A two-helix minibinder for a proteasome beta subunit

The target was proteasome subunit beta from Chromadorea: MAELPKLEAVPSLGYYPQQPVSCGTTLIAVECEGGVVLGTDSRTSVGSYISSRVTDKITPVTEKLFVCRSGSAADTQAITDIVKYYISVHEIGEKEKITVYRAAQIFRQFCYEYRDDMSASVIVAGYDEVEGAQLYAIPIGGFVVRQRCAASGSGSTFVNGFLDSQWKPGMSIAEAEEFVINAVALATMRDGSSGGVIRIGTLTKDGMQRK

The starting binder was a 67-residue miniprotein: SSPAEEEYREAAEMYQFLMAAMKKKYDEAGGDEEARARYARYGDLLARFLRKALRRLQEYEEERRRQ

This is the structural model for those sequences.
């Protein structure tokens, strides 16, 4: 068992914490037969300034594990990079693929630490041999919630009615892709903070396919 | 110890491990200033999380001493 340092002995490399910058985003994720479909907008903003219209918000963690992030781009990227590294060490050392649920729990730990500083949510999507295609939402407050249809970010408020009325279990991949495209398009038309192009990724046992 | 206390201990051990890894990546980045800044930022973020976990663990220990 590794010995923990005293609180006073924790080193610093001189990083200045930056104030989180509120960013508009739309994230939609849907579990379907044999896969998970992820859809996002592509806009990144710093305040009212649009810093990119072609951002890719579907972030790989492993070949079969992806995350969609909302909130501070810099802070959520840091968490994702750190967790990606941790998972890679685990998979190499154990010669075993991490489960989607275990990865979601690791992300939860970091989101829990952020709970006081930012309004953000993370959607973890993946495929493993234990339960196949899976989707977990990690809202503010840090619980892992298994879901089959999830939305997050500023744009999500505009699509809740669409999701409630149009989503149904048992969609094919093609049906889920069309559903997600429509949801992101609706959110982008309504949410002034979301924009750019619609990004779609479909994750199956064979990995991620961008569309 | 309680389940909540053990969760903080496990988290602290993870943060400590990751801080060491980020320090190593920082040292190995050479002249890549962007990479060094990145790993310094990651290390300091992890240090913040470790301090929070250690503070919670200290609170549990203090409560036991008051019994």
């Amino acid at each position: 068992m590794a010995e923990l340092p005293k609180l006073e002995a924790v080193p610093s490399l001189g990083y200045y914490p930056q104030q989180p910058v509120s960013c508009g985003t739309t994230l939609i994720a849907v579990e379907c037969e044999g896969g998970v479909v992820l859809g996002t907008d592509s806009r990144t903003s710093v305040g009212s300034y649009i810093s990119s219209r072609v951002t890719d918000k579907i972030t790989p963690v492993t070949e079969k594990l992806f995350v969609c992030r909302s909130g501070s781009a810099a802070d959520t990227q840091a968490i994702t990079d750190i967790v990606k590294y941790y998972i890679s060490v685990h998979e190499i050392g154990e010669k075993e693929k991490i489960t989607v649920y275990r990865a979601a729990q690791i992300f939860r730990q970091f989101c829990y630490e952020y709970r006081d500083d930012m309004s953000a949510s993370v959607i973890v999507a993946g495929y493993d041999e234990v339960e196949g295609a899976q989707l977990y939402a990690i809202p503010i407050g840090g619980f892992v919630v298994r879901q089959r249809c999830a939305a997050s970010g500023s744009g999500s408020t505009f699509v809740n009615g669409f999701l409630d009325s149009q989503w149904k279990p048992g969609m094919s991949i093609a049906e889920a892709e069309e559903f997600v495209i429509n949801a992101v398009a609706l959110a982008t038309m309504r949410d002034g903070s979301s924009g750019g192009v619609i990004r779609i990724g479909t994750l199956t046992k064979d990995g991620m396919q961008r569309k | 110890s309680s389940p909540a206390e053990e969760e903080y201990r496990e988290a602290a051990e993870m943060y400590q491990f990751l801080m060491a890894a980020m320090k190593k990546k920082y040292d190995e980045a050479g002249g890549d200033e962007e990479a060094r800044a990145r790993y310094a930022r990651y290390g300091d973020l992890l240090a913040r999380f470790l301090r929070k976990a250690l503070r919670r663990l200290q609170e549990y220990e203090e409560e036991r001493r008051r019994q």

The site had two parts. The target's N-terminal loop offered Leu4, Leu7, Val10, Leu13 and exposed backbone, while its helices presented Ile82, Tyr85, Tyr86, Phe110 and Tyr114 alongside acidic Asp81 and Asp117. All structures and binding effects described here were computed, not measured. Each design was compared with the parent sequence, meaning the best binder up to that point.

1. With methionine 22 to arginine and aspartate 44 to alanine, predicted association was strongly disfavored relative to the parent sequence. Binder Met22 had rested against target Tyr85, and Asp44 had hydrogen-bonded to target Ser12 and the backbone of Leu13, Gly14 and Tyr15. An alanine side chain cannot make such bonds, but no reliable complex emerged, and neither mutation was tested alone.

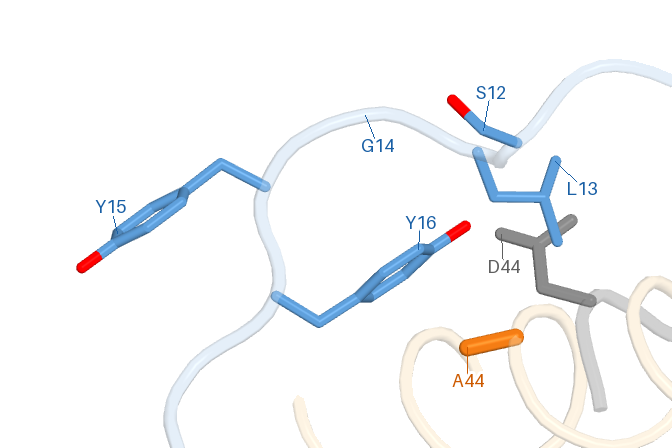
Aspartate 44 to alanine near target Ser12 through Tyr16, with the old side chain gray, the new one orange and target residues blue. These views use one predicted model apiece and draw its polar contacts as dashes; the text goes by what most predictions agree on, which may be fewer bonds.

2. Our model suggested that methionine 14 to threonine, tyrosine 15 to histidine and alanine 40 to leucine greatly hindered recognition. Binder Thr14 kept target Tyr86 but lost Gln109 and Phe110. Binder His15 traded contact with target Glu113 for a hydrogen bond to Tyr114, and binder Leu40 added target Tyr15. The smaller side chains at 14 and 15 may have left the aromatic surface poorly covered.

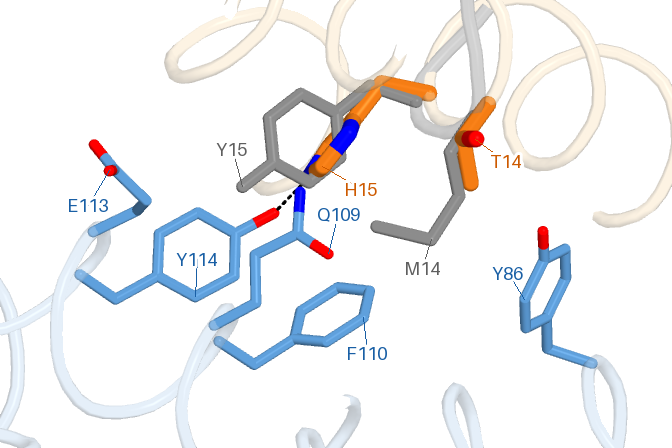
Tyrosine 15 to histidine and methionine 14 to threonine, with target Tyr86, Phe110 and Tyr114.

3. Leucine 45 to asparagine with alanine 47 to valine was a large predicted regression. Binder Asn45 kept leucine's contact with target Tyr114 and added a hydrogen bond, while binder Val47 reached target Leu13. However, binder Asp44 lost two backbone hydrogen bonds, suggesting that the new contacts came at the expense of the loop's fit.

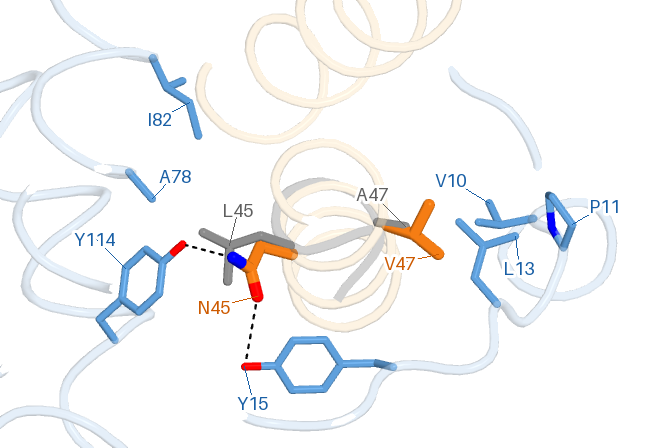
Leucine 45 to asparagine and alanine 47 to valine, with target Leu13, Tyr15 and Tyr114.

4. The binder carrying aspartate 44 to valine and leucine 45 to valine fell far short of the parent sequence in modelled binding. Val44 touched target Leu13 and Tyr16 but made none of aspartate's hydrogen bonds, and the shorter Val45 no longer reached target Tyr114. Either loss could have mattered.

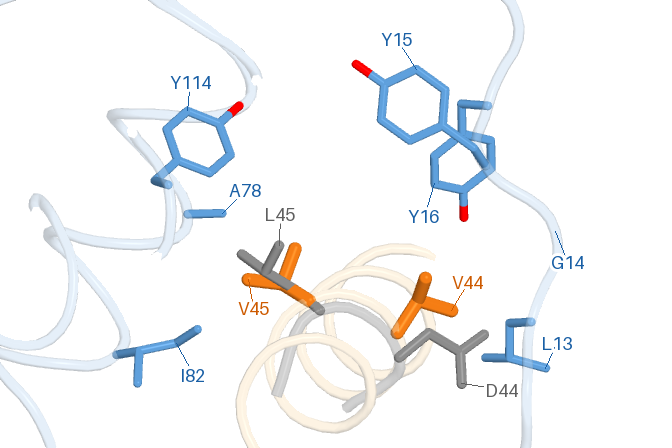
Aspartate 44 to valine and leucine 45 to valine, with target Leu13, Tyr16 and Tyr114.

5. With glutamine 16 to threonine, tyrosine 39 to methionine and leucine 46 to lysine, computed association was heavily disfavored. The binder could not be placed with confidence. Previously, its Gln16 had bonded to the backbone of target Glu3, Tyr39 had grazed target Leu13, and Leu46 had lain against target Ile82 and Phe110. A charge in that greasy patch was one plausible cause.

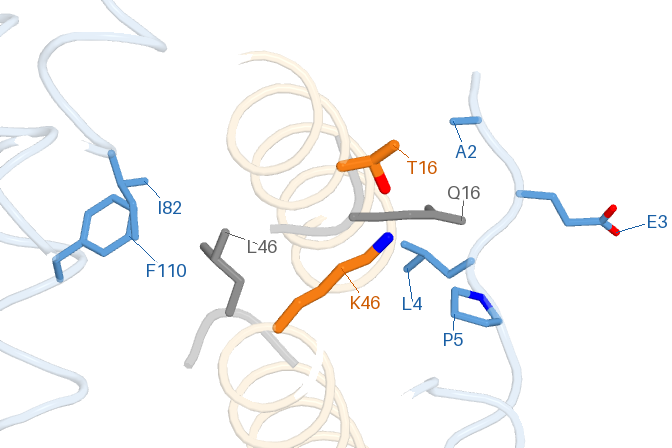
Glutamine 16 to threonine and leucine 46 to lysine, laid onto the parent's pose, with target Glu3, Ile82 and Phe110.

6. The model indicated that leucine 18 to phenylalanine and methionine 19 to phenylalanine severely impaired recognition. Binder position 18 kept target Tyr85 and Tyr86 but lost Ile82, while binder position 19 exchanged target Val10 for Leu13. Both stayed hydrophobic, so the rigid rings may simply have had the wrong shape.

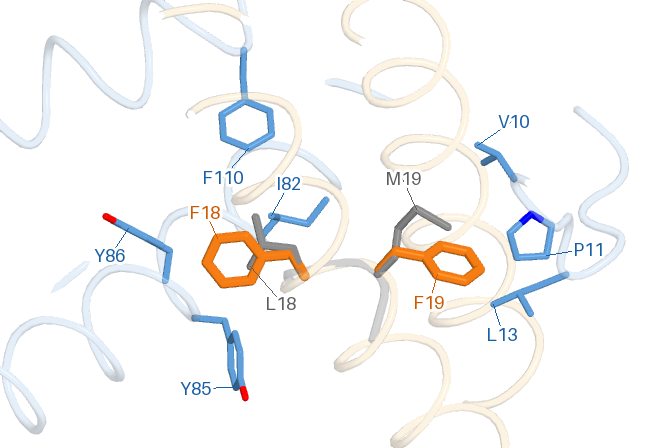
Leucine 18 to phenylalanine and methionine 19 to phenylalanine, with target Val10, Leu13, Ile82 and Tyr85.

7. Methionine 22 to aspartate, tyrosine 42 to methionine and leucine 46 to isoleucine brought a steep predicted decline. In the parent, these positions had covered target Tyr85, Ala78, Asp81, Ile82 and Phe110. Aspartate is a poor partner for an aromatic surface, and isoleucine branches closer to the backbone than leucine, but without a trustworthy complex the cause remained uncertain.

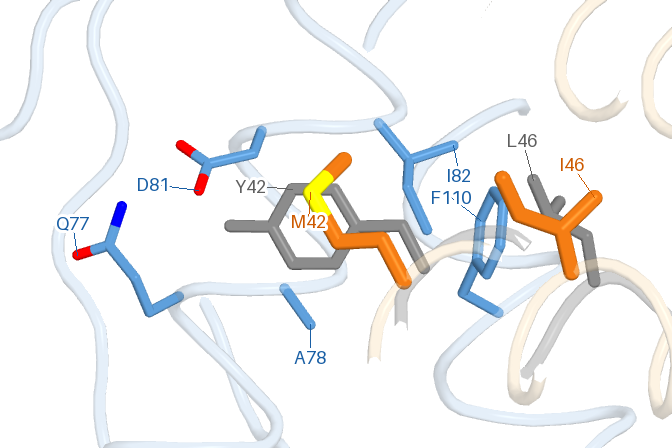
Tyrosine 42 to methionine and leucine 46 to isoleucine, with target Asp81, Ile82 and Phe110.

8. The binder carrying arginine 38 to glutamine, tyrosine 42 to isoleucine and aspartate 44 to glutamate was predicted to bind far less well than its parent. No dependable binding geometry was found. Binder Arg38 had only brushed target Asp81, whereas binder Tyr42 had hydrogen-bonded to it. Glutamate preserved the charge at 44, but its extra carbon may have spoiled the fit to the target loop.

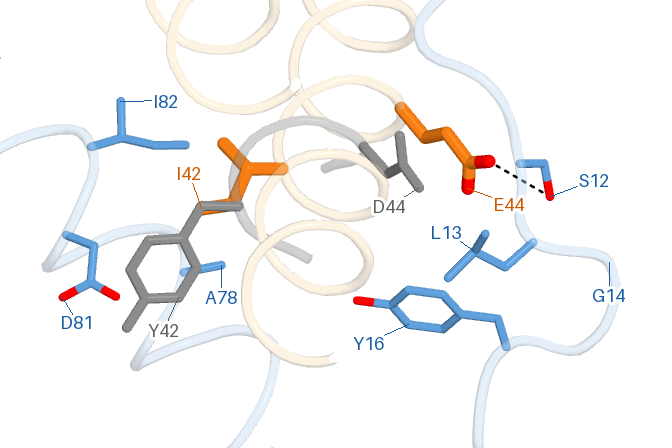
Aspartate 44 to glutamate and tyrosine 42 to isoleucine, with target Ser12, Leu13, Gly14 and Asp81.

9. With leucine 18 to methionine, leucine 46 to methionine and leucine 54 to tryptophan, predicted association was disfavored. Both methionines kept the leucines' partners. Binder Leu54 had nestled among target Leu4, Pro5 and Leu7, but Trp54 made no lasting contact, and binder Ala12 and Glu13 also lost target Leu4. The bulky ring may have displaced the start of the loop.

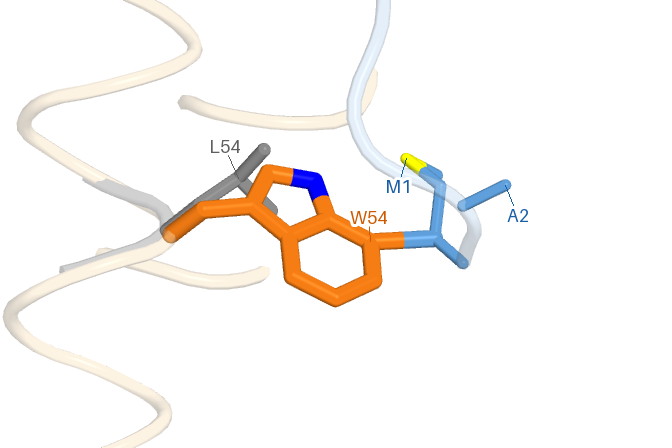
Leucine 54 to tryptophan, with the old binder laid onto the new pose, near target Met1 and Ala2.

10. Our model suggested that arginine 41 to tyrosine, tyrosine 42 to lysine and arginine 48 to lysine hindered recognition. Binder Tyr41 kept target Tyr15, added Pro17 and Ala78, and hydrogen-bonded to Asp75. Binder Lys42 formed a salt bridge with target Asp81 but lost Ala78, and position 48 lost its salt bridge to target Asp117. The losses apparently outweighed the gains.

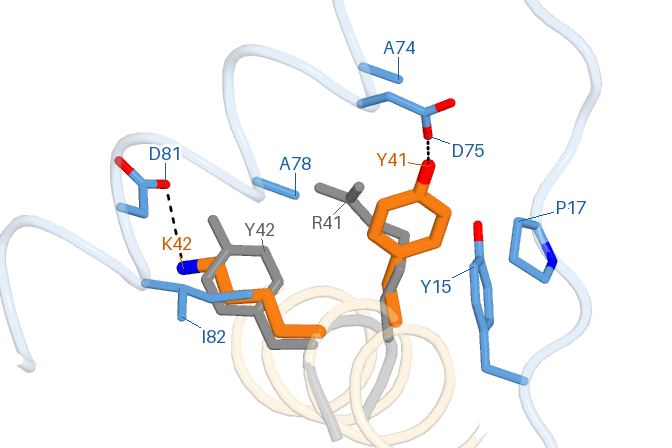
Tyrosine 42 to lysine and arginine 41 to tyrosine, with target Tyr15, Asp75, Ala78 and Asp81.

11. Glutamate 13 to isoleucine, arginine 41 to glutamine and tyrosine 42 to tryptophan amounted to a large computed regression. All three positions kept their packing partners, although Trp42 lacked the hydrogen bond to target Asp81 and binder Met14 lost target Gln109. These modest changes did not explain so large a drop.

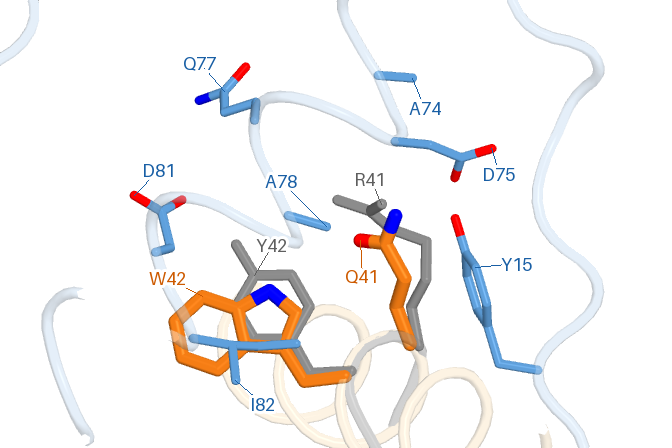
Tyrosine 42 to tryptophan and arginine 41 to glutamine, with target Tyr15, Ala78, Asp81 and Ile82.

12. The binder carrying glutamine 16 to alanine, phenylalanine 17 to methionine and tyrosine 42 to glutamine roughly matched its parent in predicted binding. Hydrogen bonds to target Glu3 and Asp81 disappeared, but binder Met17 kept target Tyr86, and Gln42 kept target Ala78 and Ile82. Gains elsewhere, including a bond from binder Tyr15 to target Glu113, may have compensated. Neither lost bond seemed indispensable, and the starting binder remained the parent sequence.

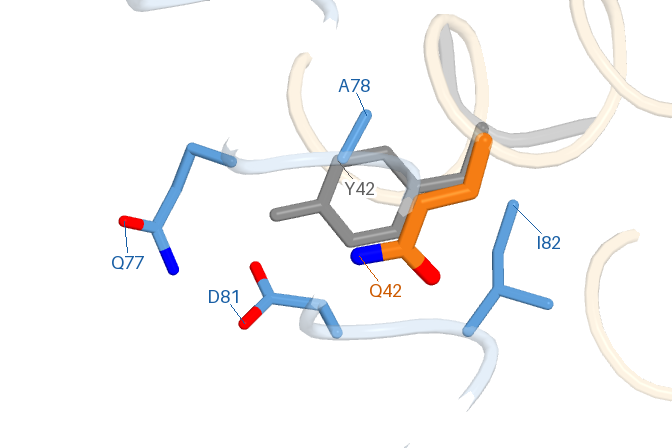
Tyrosine 42 to glutamine, with target Gln77, Ala78, Asp81 and Ile82.

13. With methionine 22 to tyrosine and glycine 43 to phenylalanine, predicted association was favored over the parent sequence. Glycine had made no stable contact, whereas Phe43 lay against target Pro11, Ser12 and Leu13. Binder position 22 shifted from target Tyr85 to Ile82, and binder Tyr26 gained target Leu13. Filling unused space beside the loop plausibly helped, though the two effects were not separated. Both mutations were carried forward.

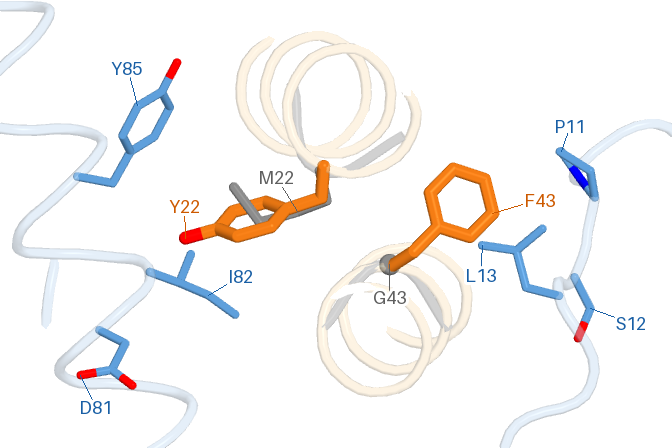
Glycine 43 to phenylalanine and methionine 22 to tyrosine, with target Pro11, Leu13, Ile82 and Tyr85.

14. The model indicated that arginine 41 to tyrosine, arginine 48 to lysine and phenylalanine 49 to leucine enhanced recognition. Binder Arg41 had touched only target Tyr15, while its replacement also reached target Ala74 and Ala78 and hydrogen-bonded to Asp75 and the backbone of Ala74 and Asp75. Binder Lys48 retained the salt bridge to target Asp117, Leu49 kept target Phe110, Glu113 and Tyr114, and binder Lys52 switched its salt bridge from target Asp117 to Asp116. Design 10 had shared two of these mutations, so their value probably depended on the surrounding residues. All three entered the parent sequence.

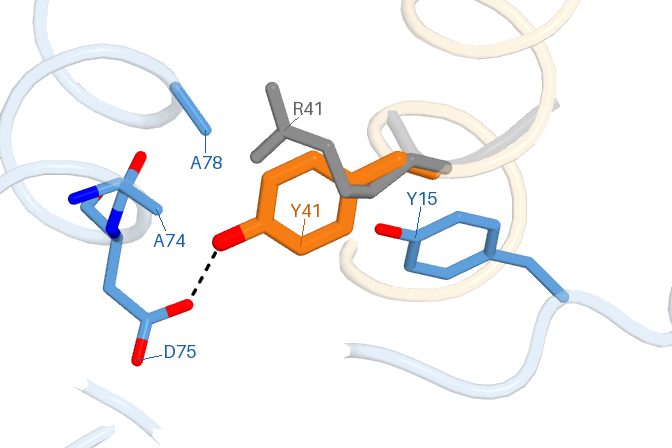
Arginine 41 to tyrosine, with target Tyr15, Ala74, Asp75 and Ala78.

15. Tyrosine 41 to arginine, tyrosine 42 to glutamine and phenylalanine 43 to tyrosine produced a major predicted setback. Binder Arg41 gave up target Ala74, Asp75 and Ala78. Binder Gln42 still bonded to target Asp81 and Tyr43 kept the loop contacts, but binder Phe17 and Leu18 lost target Tyr86 and Ile82, respectively. Removing the ring at 41 was a likely, though unisolated, contributor, and the parent sequence stood.

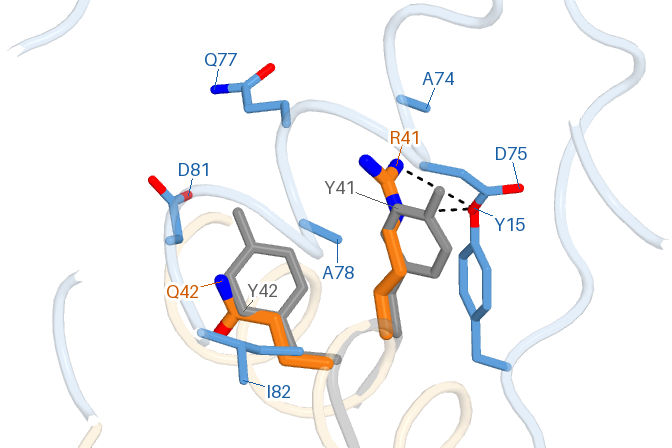
Tyrosine 41 to arginine and tyrosine 42 to glutamine, with target Tyr15, Ala74, Asp75 and Asp81.

Design 14 was the best overall, with far better predicted binding than the start. It carried methionine 22 to tyrosine, arginine 41 to tyrosine, glycine 43 to phenylalanine, arginine 48 to lysine and phenylalanine 49 to leucine.

Its sequence was: SSPAEEEYREAAEMYQFLMAAYKKKYDEAGGDEEARARYAYYFDLLAKLLRKALRRLQEYEEERRRQ

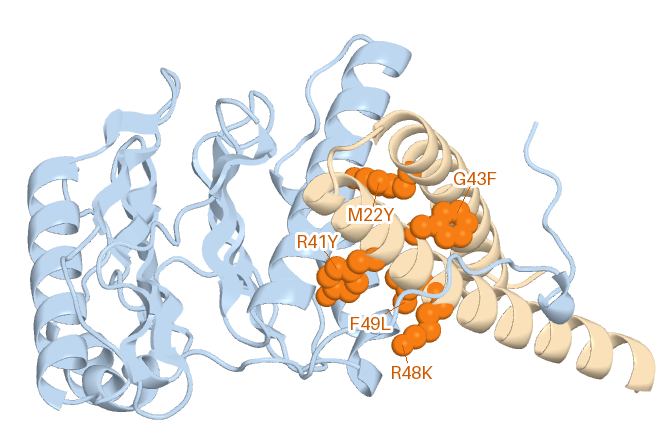
The final complex, with the target pale blue, the binder pale orange and side chains differing from the start as orange spheres.

The predictions favored a binder that held both the target's loop and its helices. Along the loop, that meant aspartate at binder position 44 for backbone hydrogen bonds, phenylalanine at 43 and leucine at 54. Against the helices, it meant methionine at 14, leucines at 18, 45, 46 and 49, and tyrosines at 22 and 42, although glutamine at 42 was tolerated in one combination. Binder Tyr41 bridged the two regions, and lysines at 48 and 52 paired with the target's acidic edge. The predictions disfavored combinations that replaced binder Asp44, put charges at 22, 42 or 46, placed smaller or more polar side chains at 14 or 45, or introduced bulky rings at 18, 19 or 54.